# A nanobody against a bacterial anti-sigma factor antagonist

The surface that this nanobody covered on its target, a bacterial anti-sigma factor antagonist, was built mostly from helices, with loops alongside. It mixed nonpolar side chains, which favor burial, with serines and charged residues that need water or a polar partner.

Target sequence: MELTHRRLNRVDLIEVIGRVDAASAPQLKQLIESIFADGRYRIVLDLSKLEYISSPGLRVLIEARKKARDWKITDLEGGDVRIANLPPRIKEVFDLTGFSSLFEIYGDTVEAVGSF

Starting nanobody: EVQLVESGGGLVQPGGSLTLSCAASGSPISLFIMAWYRQAPGKKRELVAEINALRETYYMDSVKGRFTISRDNAKNSVYLQMNSLRAEDTAVYYCAAIRFYAGGEVTEHWGQGTLVTVSS

Here is the predicted structure of the unmutated complex.
Amino acid sequence: MELTHRRLNRVDLIEVIGRVDAASAPQLKQLIESIFADGRYRIVLDLSKLEYISSPGLRVLIEARKKARDWKITDLEGGDVRIANLPPRIKEVFDLTGFSSLFEIYGDTVEAVGSF
Amino acid sequence: EVQLVESGGGLVQPGGSLTLSCAASGSPISLFIMAWYRQAPGKKRELVAEINALRETYYMDSVKGRFTISRDNAKNSVYLQMNSLRAEDTAVYYCAAIRFYAGGEVTEHWGQGTLVTVSS
């Protein structure tokens, strides 16, 4: 798994490349927590190159979403974790497990960043 | 409520094989991510293998190529075929069913476990 991180004016953009599994999920969690530690709570995940995500990986995303959306913690209006470029195969997994209803999903990063 | 019952554990010599079964009741497993975990004495529980609704699989590195997870949604069952067993595979093996809901709730259902012992 590889992560890229770009800090934009209002949003942090994370590209997730490869497989998020039990071995790699802690790295994604650590990056997200570092963004929260900087007082930033608007995150776009670019999943265009995501190949697989396991249940530990899905838990990282849910926990991040909960923390970002907790207005008592963020001091910011409109914290959230939003998804761009969800691959069709990953979307099918999300739909079947009910996970897709948790996140706002956009067709590209421009739309997702602009949603904030 | 889904209930999970594991079977197929036992004593086996190194290099041997076992098939673990997990029979589910109460709900269709087609809605769940299904997994096998194991816990050796004095160690934390670790994810061994996972299979999602599309039958995409994950394996921990130490079992890759030796273990195969599968699901049969019609029989509401999940299996772990374990080949080329080693002493380090000795553990209690647990079946788990994981589901995510629209409200952000995650549910986990666990079996009672089945003991696998690999010893000469």
């Amino acid at each position: 798994m590889e992560l890229t991180h770009r800090r934009l004016n209002r949003v942090d953009l994370i590209e997730v490349i490869g497989r998020v599994d039990a071995a790699s999920a802690p790295q994604l969690k650590q990056l997200i927590e570092s963004i929260f530690a900087d007082g930033r709570y608007r995150i776009v995940l670019d999943l265009s190159k995501l190949e697989y995500i396991s249940s530990p990986g899905l838990r990282v995303l849910i926990e991040a979403r909960k923390k970002a959306r907790d207005w008592k913690i963020t001091d910011l209006e409109g914290g959230d974790v939003r998804i761009a470029n969800l691959p069709p195969r990953i979307k099918e997994v999300f739909d079947l497990t009910g996970f897709s209803s948790l996140f706002e999903i956009y067709g590209d990063t421009v739309e997702a960043v602009g949603s904030f | 409520e889904v209930q999970l019952v594991e079977s197929g554990g036992g004593l086996v010599q190194p290099g041997g094989s076992l098939t673990l079964s997990c029979a589910a009741s109460g709900s269709p497993i087609s809605l769940f991510i299904m997994a096998w975990y194991r816990q050796a004495p004095g160690k934390k529980r670790e994810l061994v293998a996972e299979i999602n609704a599309l039958r995409e699989t994950y394996y921990m590195d130490s079992v890759k190529g030796r273990f195969t997870i599968s699901r049969d949604n019609a029989k509401n069952s999940v299996y772990l075929q374990m080949n080329s067993l080693r002493a380090e595979d000795t553990a209690v093996y647990y079946c788990a069913a994981i589901r995510f809901y629209a409200g952000g709730e995650v549910t986990e259902h666990w079996g009672q476990g089945t003991l696998v012992t690999v010893s000469s």

All structures and binding changes described here were computed predictions, not measurements. Residues are numbered sequentially along each chain rather than by an antibody scheme.

At the start, the nanobody's second binding loop, CDR2, reached from target Y52 and S55 to the helix carrying target R89, V93 and L96. CDR3 lay against target L58, R59, I62 and F99, while CDR1 and the framework added contacts around target S55 and P56. Each mutant was made from, and compared with, the best design so far, called the working design.

## 1. N52D

Binder N52, in CDR2, only grazed target Y52 and V93. With aspartate in its place, computed binding went down. D52 rested against V93, and contacts from binder I33 to target S55 and binder F100 to target R59 disappeared. Aspartate resembles asparagine in shape but is charged, and shedding its water beside a valine was probably costly.

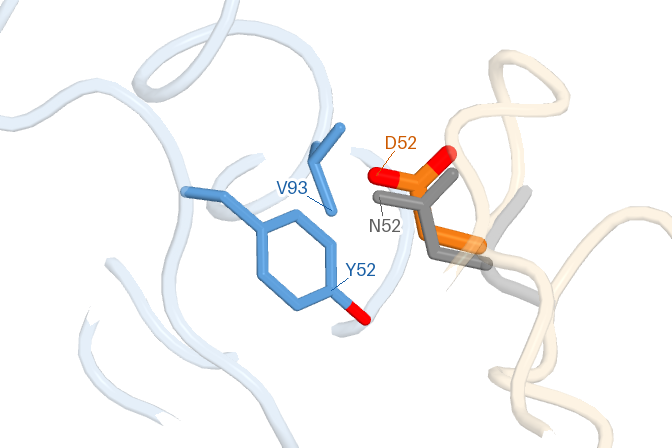
N52D is shown with target Y52 and V93, with the old side chain gray, the new one orange and target residues blue. Dashes in these pictures mark polar contacts in a single prediction; some don't hold up in repeat predictions, and the text doesn't count them.

## 2. N52D + Y101W

The same substitution was paired with tryptophan at CDR3 position 101, where tyrosine had brushed target G98 and L102. This mutant also ranked lower than the starting design. D52 again met target V93, and W101 made only marginal contact with L102. The larger ring apparently found little new surface to offset the aspartate.

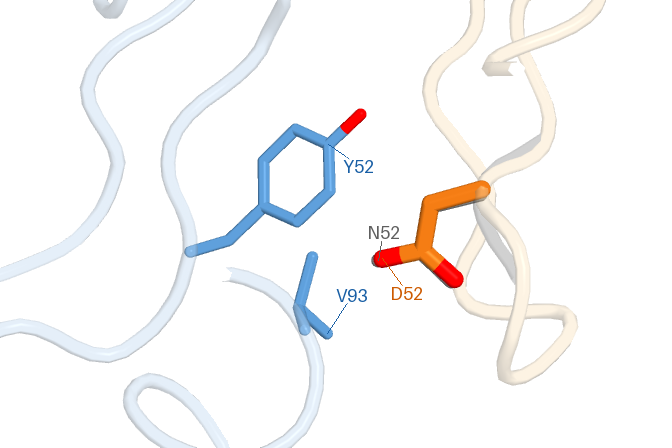
The N52D substitution is shown beside target Y52 and V93.

## 3. F100I

Binder F100, in CDR3, nestled among target L58, R59, I62 and F99. Predicted affinity decreased with isoleucine. I100 touched target I62, G98, F99 and L102 and formed a backbone-to-backbone hydrogen bond with target T97, but binder G104 lost its bond to target K66. The loop seemed to settle differently around a branched side chain, which may have filled the patch less well than a flat ring.

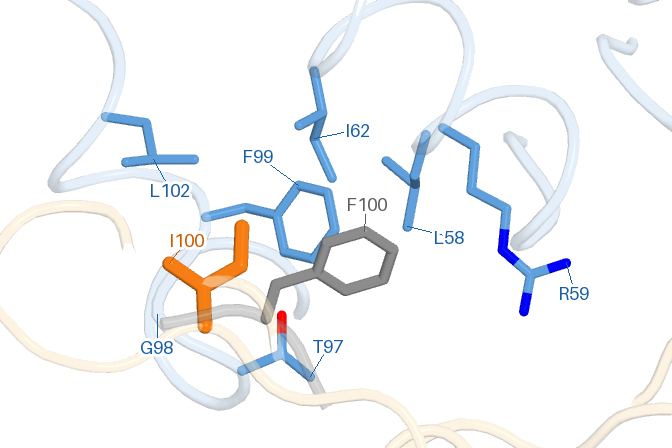
F100I is shown among target L58, R59, I62, T97, G98, F99 and L102.

## 4. E50R + Y101G

Binder E50, in CDR2, lay against target S54 and hydrogen-bonded to target Y52 and S55, including the S55 backbone. Binder Y101 skimmed target G98 and L102. The double mutant was expected to be a far weaker binder, and it could not be placed reliably on the target. Arginine donates hydrogen bonds where glutamate accepts them, and glycine may have loosened CDR3, but their effects could not be separated.

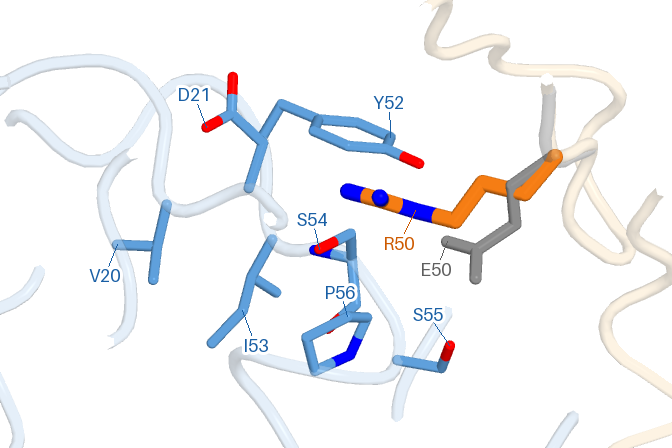
E50R, overlaid on the working design's pose, is shown near target D21, Y52, S54, S55 and P56.

## 5. E108D

Binder E108, in CDR3, leaned on target R59 and formed a salt bridge with it. Shortening it to aspartate made computed binding go up sharply, and this mutant became the working design.

D108 kept the salt bridge without the side-chain packing. Elsewhere, binder R99 gained a hydrogen bond to the backbone of target L96, binder N52 settled against target V93, and binder L54 traded target L96 for R89, while some other packing was lost. The shorter acid may have preserved the charge pair while letting the whole nanobody sit more favorably.

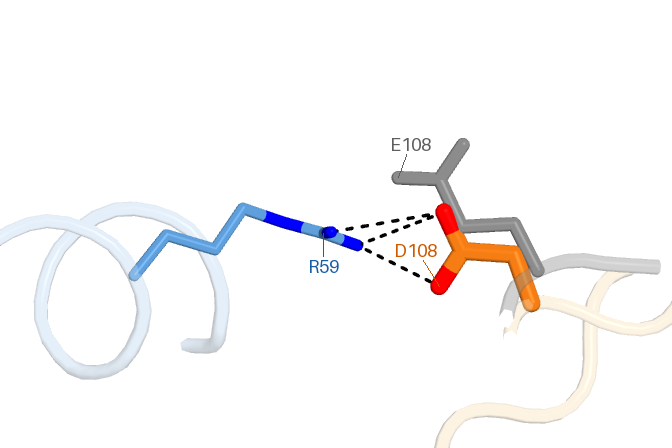
E108D is shown with target R59.

## 6. T57A + G104F

Both original residues made hydrogen bonds through their backbones, binder T57 in CDR2 to target R19 and binder G104 in CDR3 to target K66. Predicted affinity was far lower for the mutant. Both bonds gave way to faint contacts, and binder R99 lost its bond to target L96. Glycine allows backbone shapes that phenylalanine resists, so CDR3 may have been strained, although neither substitution was tested alone.

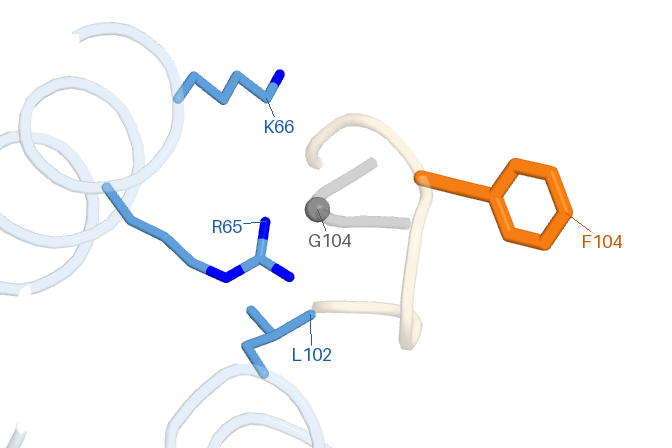
G104F is shown with target R65, K66 and L102.

## 7. E56I

Binder E56, in CDR2, lay along target Y52 and formed a salt bridge with target R89. The isoleucine mutant ranked lower. I56 retained only a glancing contact with Y52, and packing shifted elsewhere. Losing the charge pair was the likely cost, since a nonpolar side chain cannot balance an arginine.

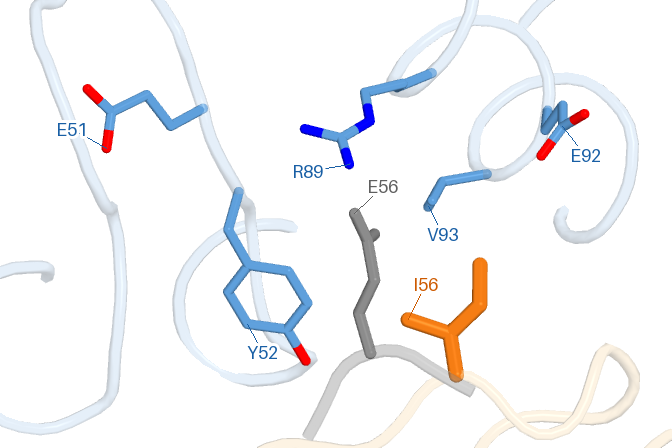
E56I is shown with target E51, Y52, R89, E92 and V93.

## 8. E50Q + N52Y

In the working design, binder E50 hydrogen-bonded to target Y52 and S55, and binder N52 sat against target V93. Computed binding went down steeply when both were replaced, and no dependable binding orientation emerged. Glutamine lacks the charge that strengthens glutamate's hydrogen bonds, and tyrosine may have been too bulky beside V93. Either or both could have been responsible.

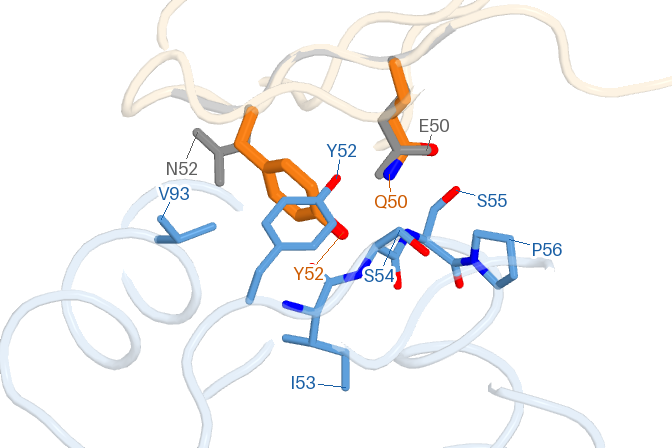
E50Q + N52Y, overlaid on the working design's pose, is shown with target Y52, I53, S54, S55, P56 and V93.

## 9. F32L

Binder F32, in CDR1, just reached target T97. Leucine left predicted affinity about the same and was not carried forward. L32 had no consistent target contact, and nearby packing showed both gains and losses. The ring had probably contributed little to the interface.

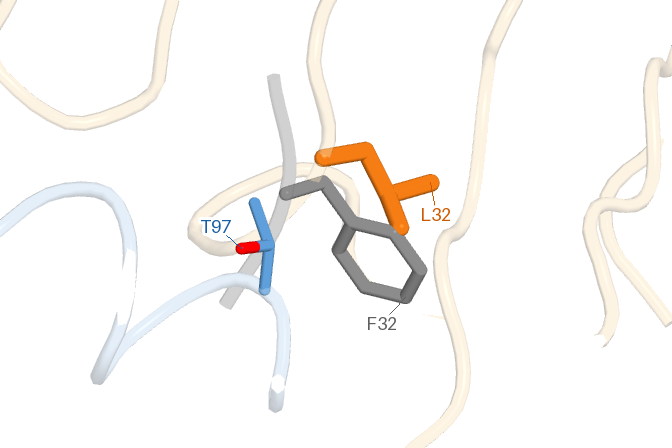
F32L is shown with target T97.

## 10. A53R

Binder A53, in CDR2, set its methyl group against target L96. Predicted affinity increased with arginine, so A53R joined E108D in the working design. R53 still touched L96 and also hydrogen-bonded to its backbone, while binder R99 gave up its own bond there. Arginine plausibly suited the site because its hydrocarbon stem could cover the leucine while its tip reached a backbone carbonyl.

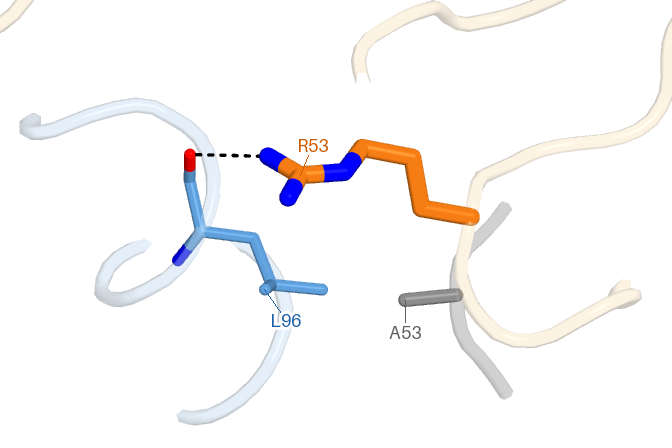
A53R is shown with target L96.

## 11. T57I + G103T

Binder T57 had a backbone hydrogen bond to target R19, and binder G103, in CDR3, lightly touched target L102. The mutant ranked higher, and both substitutions entered the working design.

I57 lost the R19 bond, and neither new residue did more than graze the target. The mutant did, however, regain the backbone bond from binder G104 to target K66. A better-positioned CDR3 was one possible explanation, but neither substitution could be credited separately.

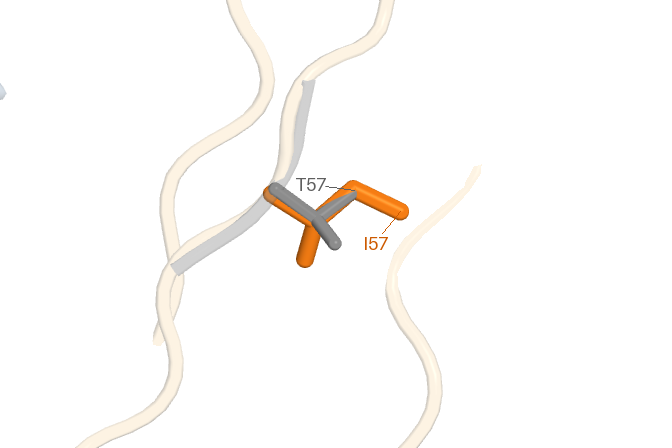
T57I is shown with no target residue close enough to draw.

## 12. F100E

Binder F100 now lay against target S55, L58, R59, T97 and F99. With glutamate there, predicted affinity was much lower, and the complex had no trustworthy arrangement. Despite the nearby arginine, this patch probably needed nonpolar bulk and penalized a buried charge. That reading also fitted the milder loss with isoleucine.

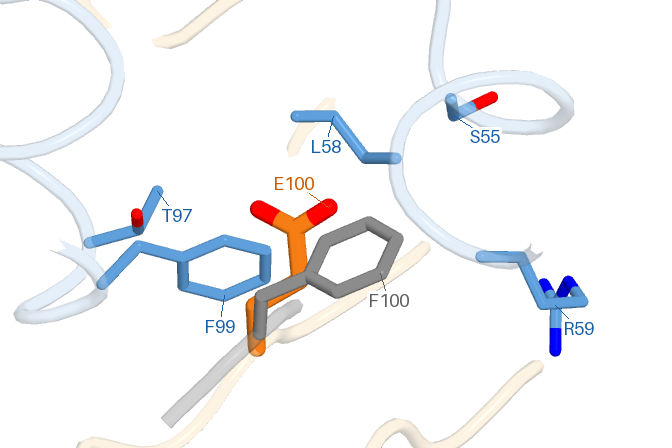
F100E is shown among target S55, L58, R59, T97 and F99.

## 13. E50F

Binder E50 touched target S54 and hydrogen-bonded to both the side chain and the backbone of target S55. The phenylalanine mutant ranked far lower, and its placement was too uncertain to read contacts. This single substitution isolated position 50, where a bulky ring presumably left the target's polar groups without a partner.

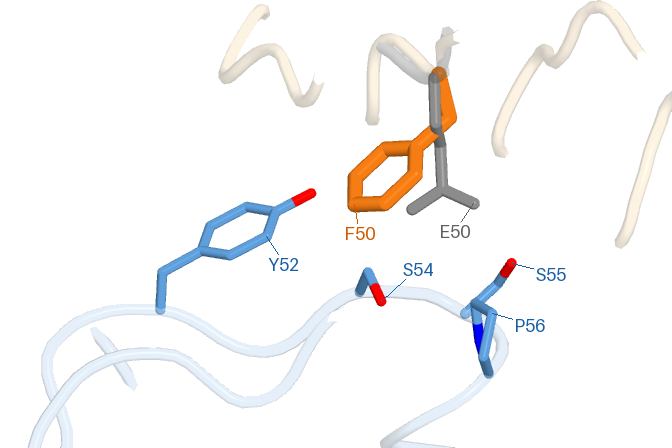
E50F, overlaid on the working design's pose, is shown with target Y52, S54, S55 and P56.

## 14. I57M + T103L

Binder I57 made slight contact with target R19 and Y52, as binder T103 did with target L102. Replacing both gave a design expected to be a weaker binder. M57 restored the backbone hydrogen bond to R19, and L103 stayed at the fringe of L102. These contacts did not explain the decline.

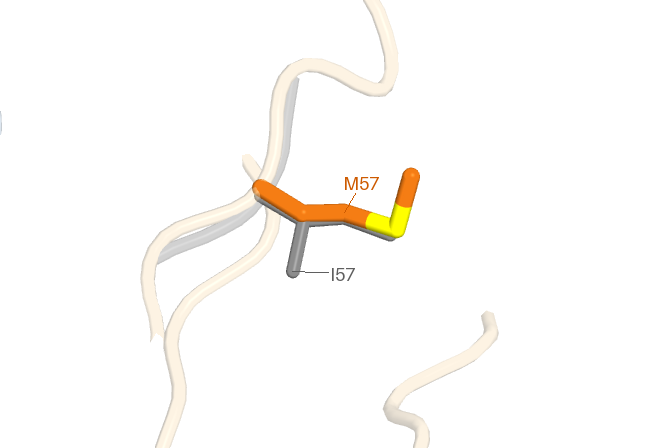
I57M is shown with no target residue near enough to include.

## 15. A102R

Binder A102, in CDR3, rested on target G98. Computed binding was essentially unchanged with arginine, and the working design kept alanine. R102 made the same contact and added no hydrogen bond, which suggested that its charged tip, unlike that of binder R53, found no partner.

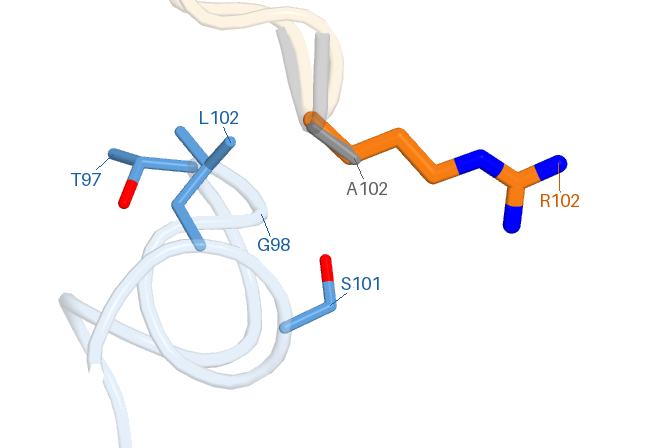
A102R is shown with target T97, G98, S101 and L102.

## 16. A102P

The same binder alanine beside target G98 was next changed to proline. The mutant ranked about level with the working design and was not kept. P102 preserved the G98 contact, so the loop apparently tolerated a more restricted backbone without profiting from it.

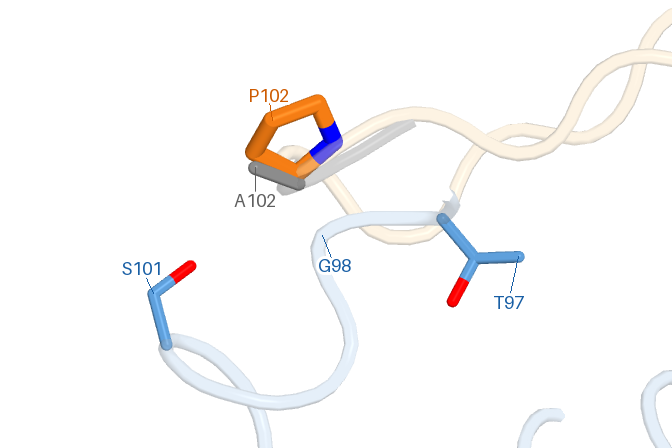
A102P is shown with target T97, G98 and S101.

## 17. E50L

Leucine replaced binder E50, the hydrogen-bonding partner of target S55. Predicted affinity decreased greatly, and no reliable docking geometry was found. Leucine is much nearer to glutamate in size than phenylalanine is, so the missing carboxylate was a likelier cause than crowding.

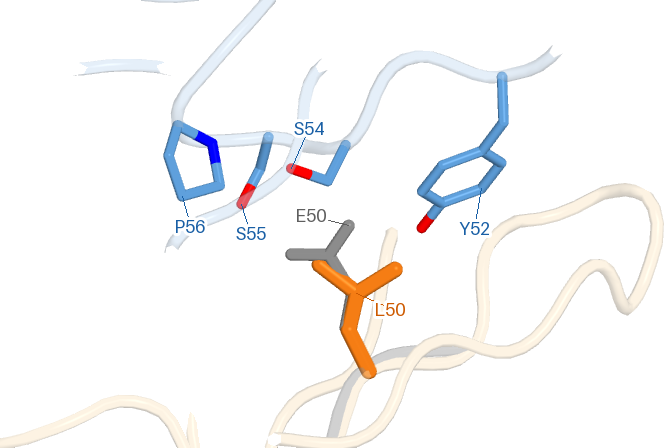
E50L, overlaid on the working design's pose, is shown with target Y52, S54, S55 and P56.

## What this target wants from a binder

The best design was mutant 11, carrying A53R + T57I + G103T + E108D. It ranked far higher than the start, and its interface was predicted with confidence.

Final nanobody: EVQLVESGGGLVQPGGSLTLSCAASGSPISLFIMAWYRQAPGKKRELVAEINRLREIYYMDSVKGRFTISRDNAKNSVYLQMNSLRAEDTAVYYCAAIRFYATGEVTDHWGQGTLVTVSS

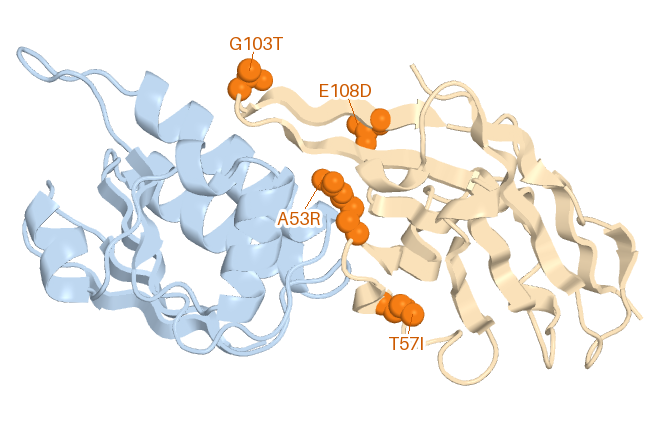
The whole final complex is shown with the target pale blue, the binder pale orange and side chains that differ from the start as orange spheres.

The predictions favored a glutamate at binder position 50, hydrogen-bonded to target S55, and a phenylalanine at binder position 100, covering the patch around target L58 and F99. Around these, they favored acids facing the target's arginines: binder E56 for R89, and the shorter D108 for R59. At binder position 53 they preferred arginine, which both covered target L96 and bonded to its backbone. Binder I33, L47, L54 and Y58 supplied further packing but were never varied.

Binder positions 32 and 102 tolerated the substitutions tried. The preference for binder I57, T103 and G104 rested only on paired substitutions, and the backbone bond to target R19 appeared dispensable. The predictions argued against replacing binder E50, placing an acid at binder position 52 or 100, and trading the salt bridge of binder E56 for a nonpolar side chain.